Shaping a nanobody against a DUF1659 domain protein from Romboutsia

The surface that the nanobody covers on this Romboutsia DUF1659 domain-containing protein is made mostly of beta strands, bordered by a loop and part of a helix. It mixes charged, polar and hydrophobic side chains. All structures and shifts in binding described here are computed, and none has been checked by experiment.

The target sequence is MANVLKNPSGLKLKFDCGRNPETGKTVVKSKTYSNLDPNASADDVYEVGASIASLQEYDLLEVAKIDNSTITA

The starting nanobody is QVQLVESGGGLVQAGGSLRLSCAASGFTGRILLEYWYRQAPGKEREWVAAIYPLTGRTRYADSVKGRFTISRDNAKNTVYLQMNSLKPEDTAVYYCNVFASDETGTEVFYWGQGTQVTVSA

Residues are numbered sequentially along each chain, without an antibody numbering scheme. All changes are in the nanobody, and each design is compared with the parent sequence, meaning the best one so far. At the start, the nanobody has no reliable modelled position on the target.

What does F109Q, in CDR3, do? It is predicted to be highly advantageous and is carried forward. The nanobody now settles into a defined position, with Gln109 hydrogen bonding to the target's Thr26, including its backbone. Phenylalanine's ring cannot make such bonds, so a polar side chain probably helps locate the loop against this strand.

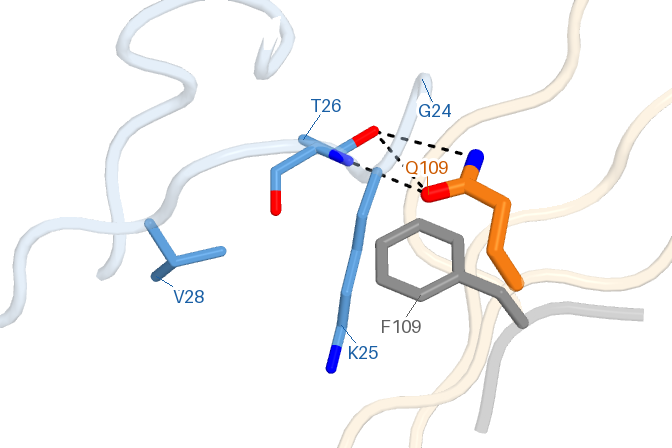
F109Q near target Gly24, Lys25, Thr26 and Val28, with the old side chain gray, the new one orange and the target blue. Only one of the repeated predictions is pictured each time, with dashes for its possible hydrogen bonds; only those that persist from model to model count as bonds in the text.

How does L33A in CDR1 fare together with F99L, E107D and V108D in CDR3? This design comes out ahead in the prediction and becomes the parent sequence. Ala33 largely gives up the packing that leucine had on target Leu61, while Leu99 keeps phenylalanine's contacts with target Thr26 and Val28 and reaches Leu61 too. Asp107 retains the salt bridge to target Lys14 but loses contact with Lys25 and Val28, and position 108 has no lasting contact either way.

Elsewhere, binder Leu32 gains packing on target Leu61, and binder Tyr35 trades contact with target Arg19 for a hydrogen bond to Asp16. A better fit around Leu61 is plausible, but no single change can be credited.

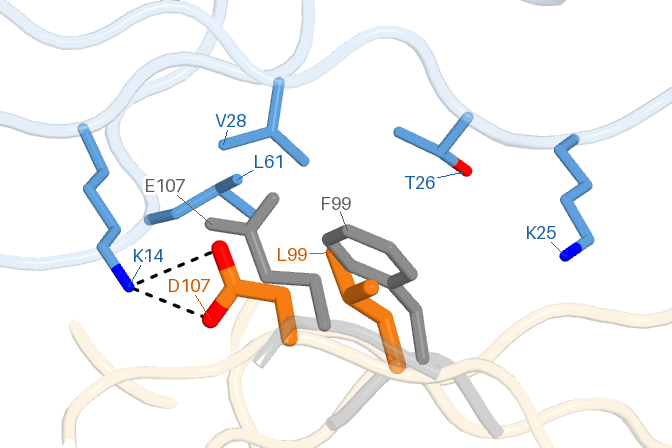
F99L and E107D with target Lys14, Lys25, Thr26, Val28 and Leu61.

Does E34M in CDR1 matter? It is predicted to be tolerated, and the parent sequence stays. Neither side chain holds a contact with the target, which probably explains why losing the charge makes little difference.

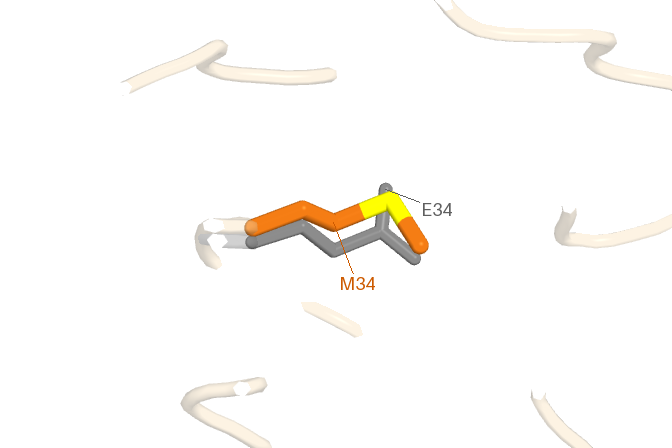
E34M, with no target residue near enough to draw.

What about G29S, T104Y, D107E and D108E together? The design scores level with the parent sequence and is set aside. Positions 29, 104 and 108 stay unengaged. The longer Glu107 adds packing on target Lys14 and Val28 and preserves the Lys14 salt bridge, suggesting that either acid serves.

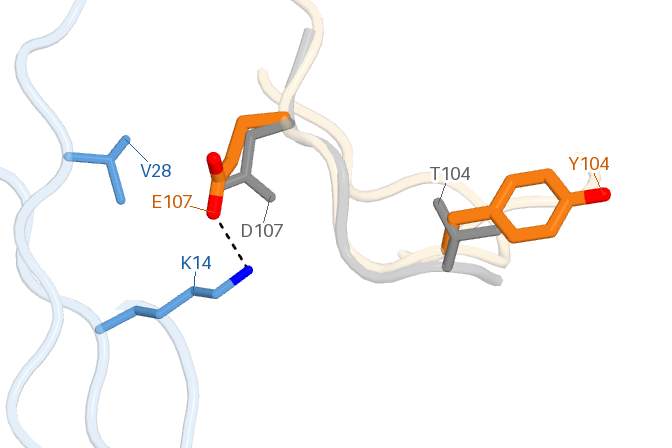
D107E and T104Y with target Lys14 and Val28.

What follows from L99G in CDR3? The nanobody is predicted to bind more weakly, so leucine stays. Glycine has no side chain to replace the packing on target Thr26, Val28 and Leu61. Binder Tyr35 and Gln109 also each lose a hydrogen bond to Thr26, so Leu99 appears both to cover a hydrophobic patch and to steady the contacts around it.

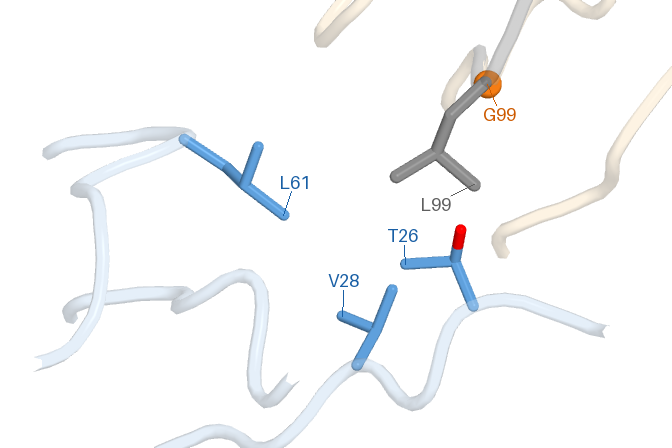
L99G with target Thr26, Val28 and Leu61.

How does the calculation treat L32I with the CDR2 changes Y52R, L54T and R59H? It strongly disfavors them, and the design is dropped. No dependable binding position remains. In the parent sequence, Leu32 rests on target Leu61 and Glu62, and Leu54 on Tyr46 and Leu60 through Glu62. Tyr52 hydrogen bonds to target Asp16 and lies against Asp59 and Leu61, while Arg59 pairs with Asp59. Disturbing so much at once may explain the loss, though the blame cannot be divided.

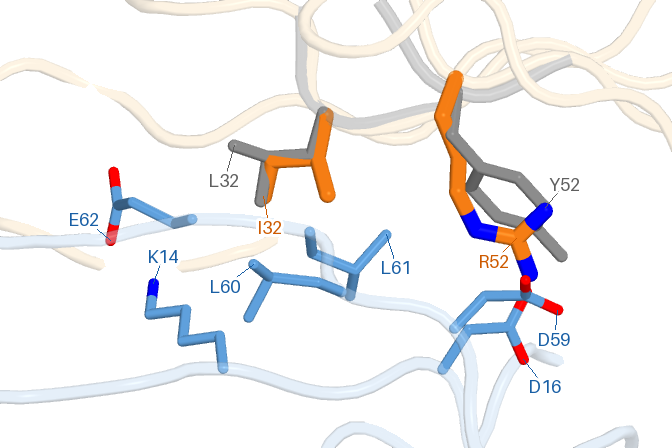
Y52R and L32I, laid onto the parent sequence's pose, with target Asp16, Asp59, Leu61 and Glu62.

What happens with A33Q alone? It scores below the parent sequence, and alanine is kept. Ala33 only grazes target Leu61, whereas glutamine packs on Leu61 and Thr26 and hydrogen bonds to Asp16 and Thr26. These added contacts do not explain the result. Burying a larger polar group here may cost more than its bonds repay.

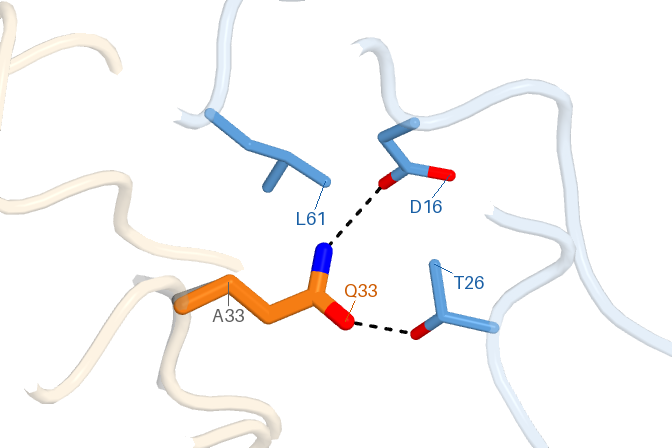
A33Q with target Asp16, Thr26 and Leu61.

Where do R30G, L32V, T55E and Q109L lead? The design falls far behind in the prediction and is discarded. Its placement becomes uncertain. Glycine cannot replace Arg30's salt bridge to target Glu62, valine has less reach toward Leu61, and glutamate puts a charge where Thr55 meets Leu60. Leu109 also lacks the polar group that bonds to target Thr26. Any of these could contribute.

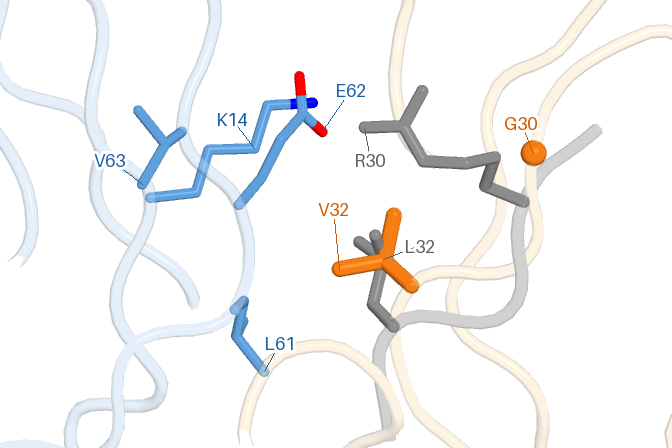
L32V and R30G with target Lys14, Leu61, Glu62 and Val63.

What is the effect of R30I, R57K, T106I and D107E? The set is predicted to be tolerated, without displacing the parent sequence. Ile30 and Lys57 merely brush target Glu62 and Asp59, where the arginines formed salt bridges. Ile106 makes no lasting contact, and Glu107 still pairs with target Lys14. The lost bridges seem dispensable, perhaps because exposed charges are nearly as well satisfied by water.

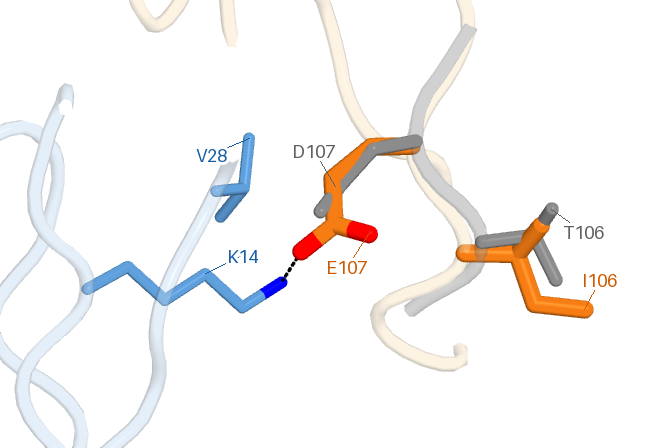
D107E and T106I with target Lys14 and Val28.

And R30T, A100S, T106I and Q109D? The calculation finds little difference, so the parent sequence remains. Thr30 lets go of target Glu62, and positions 100 and 106 remain unengaged. Asp109 preserves the hydrogen bonds to target Thr26 and adds a salt bridge to Arg19, while binder Trp47 loses its packing on Arg19. Hydrogen bonding to Thr26 thus looks like the useful feature shared by aspartate and glutamine.

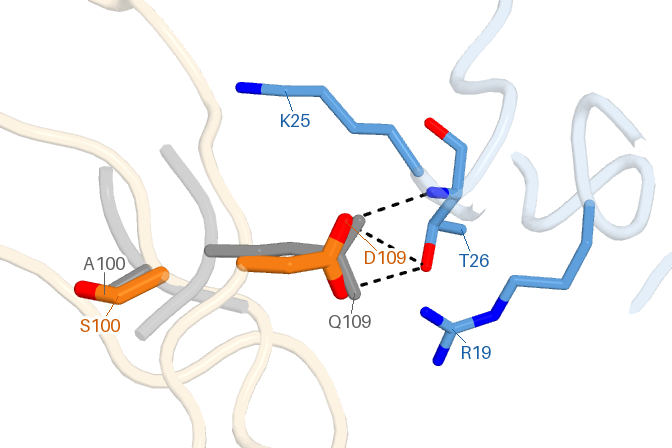
Q109D and A100S with target Arg19, Lys25 and Thr26.

What does T104Y do by itself? Predicted binding is essentially unchanged, and threonine stays. Neither residue engages the target, so the aromatic ring apparently has nothing to cover.

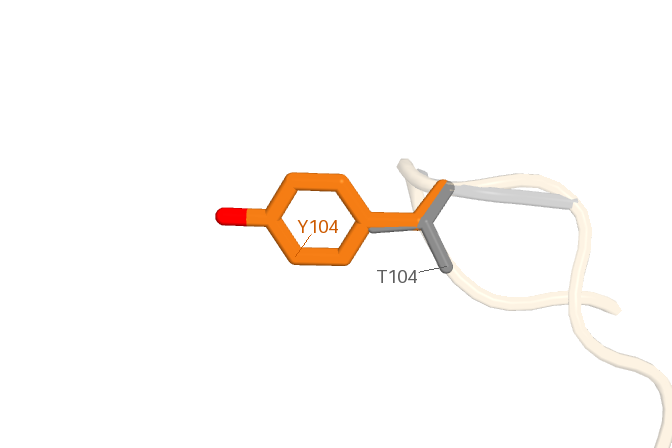
T104Y, with no target residue within drawing range.

How do R30K, Y52S, L54V and T55I compare with the parent sequence? They are predicted to be severely damaging and are not kept. Lys30 maintains the bridge to target Glu62, and Ile55 extends its packing from Leu60 to Leu61 and Glu62. But Ser52 loses tyrosine's contacts with target Asp16 and Asp59, Val54 no longer reaches Tyr46, and both only skim Leu61. Shrinking these two side chains is the likeliest cause, though neither is tested alone.

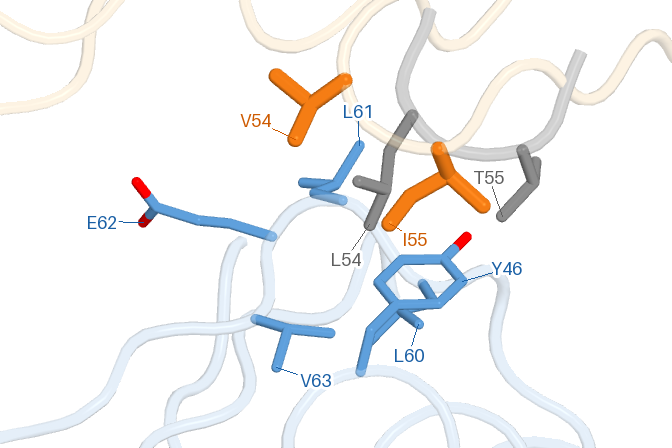
T55I and L54V with target Tyr46, Leu60, Leu61, Glu62 and Val63.

Does P53V, between those CDR2 positions, have an effect? It scores about the same as the parent sequence and is left out. Neither proline nor valine keeps contact with the target, and the loop seems to manage without proline's rigidity.

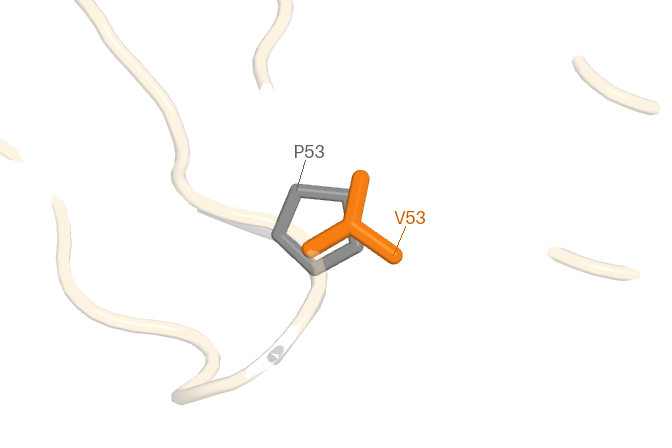
P53V, with no target residue close enough to show.

What comes of L32F, A33Q, L54Y and D107T? The design scores far below the parent sequence and is dropped. The model can no longer place it with confidence. Aromatic rings may crowd the sites where the leucines meet target Leu61 and Glu62, and threonine cannot form a salt bridge with Lys14. Only A33Q has been tried alone, with a smaller predicted penalty, so the others probably add to it.

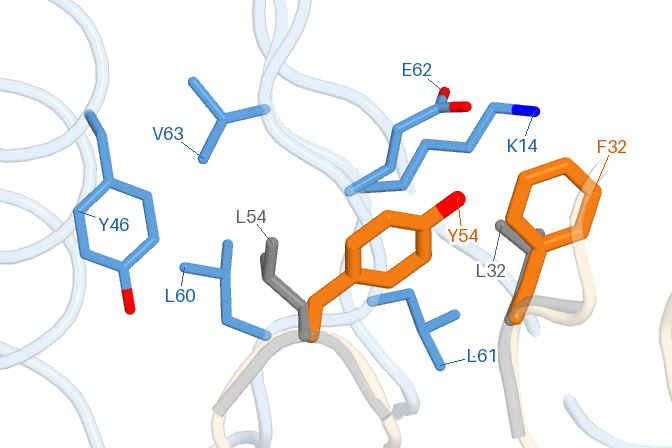
L54Y and L32F, laid onto the parent sequence's pose, with target Tyr46, Leu60, Leu61 and Glu62.

How does G105N in CDR3 perform? It is neutral in the prediction, and glycine is retained. Both residues make only glancing contact with target Lys14, so the added amide seems to find no useful partner.

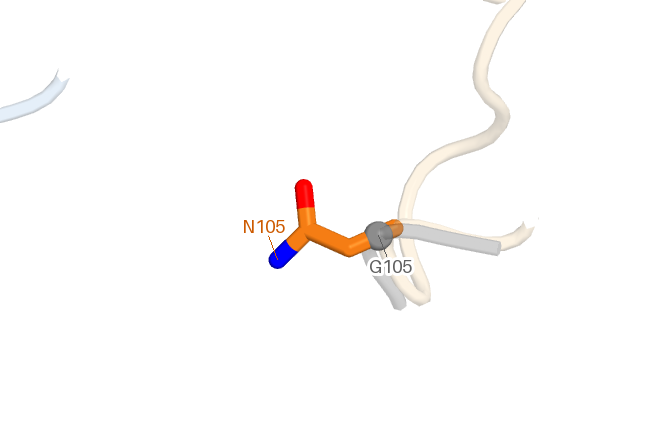
G105N, with no target residue drawn.

What if R30I, E34M, P53V and R57K are combined? They come out even in the prediction, leaving the parent sequence in place. Positions 34 and 53 stay clear of the target, and the bridges from positions 30 and 57 to target Glu62 and Asp59 again fade, supporting a minor role for them.

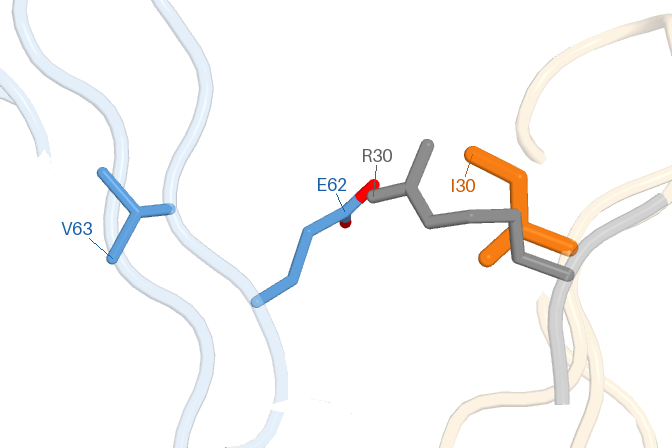
R30I with target Glu62 and Val63.

What does R59W in CDR2 bring? The nanobody is predicted to bind much more weakly, and arginine stays. Tryptophan still packs on target Asp59 and hydrogen bonds to it, but the salt bridge is gone. This suggests that the charge pairing matters here, although the ring's bulk may also play a part.

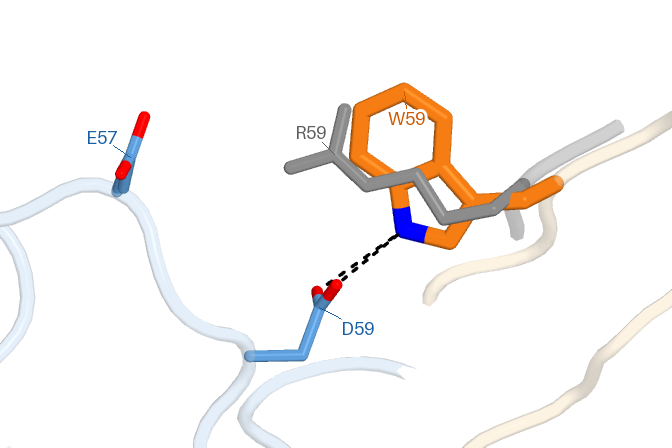
R59W with target Glu57 and Asp59.

The best design overall carries L33A, F99L, E107D, V108D and F109Q. It scores far above the start, and its interface is modelled with confidence.

Its sequence is QVQLVESGGGLVQAGGSLRLSCAASGFTGRILAEYWYRQAPGKEREWVAAIYPLTGRTRYADSVKGRFTISRDNAKNTVYLQMNSLKPEDTAVYYCNVLASDETGTDDQYWGQGTQVTVSA

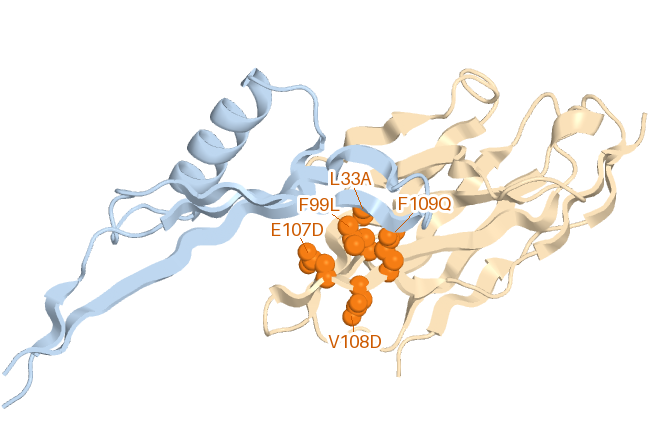
The final complex, with the target pale blue, the nanobody pale orange and side chains that differ from the start as orange spheres.

For this target, the predictions favor hydrophobic cover around Leu61, framed by polar contacts. The best-supported binder positions are 109, with glutamine or aspartate hydrogen bonding to target Thr26; 99, with leucine over Thr26, Val28 and Leu61; and 59, with arginine against Asp59. Grouped changes also point to keeping binder Leu32, Tyr52 and Leu54 around target Leu61, and an acid at 107 for Lys14. Binder Tyr35 and Trp47 contact the target too, but are never varied.

The predictions disfavor glycine at 99, tryptophan at 59, phenylalanine at 109 and glutamine in place of the small Ala33. With less certainty, they warn against reshaping the side chains at 32, 52 and 54. Binder positions 30 and 57 can give up their salt bridges, and the substitutions tried at 29, 34, 53, 100, 104 to 106 and 108 offer no clear predicted gain of their own.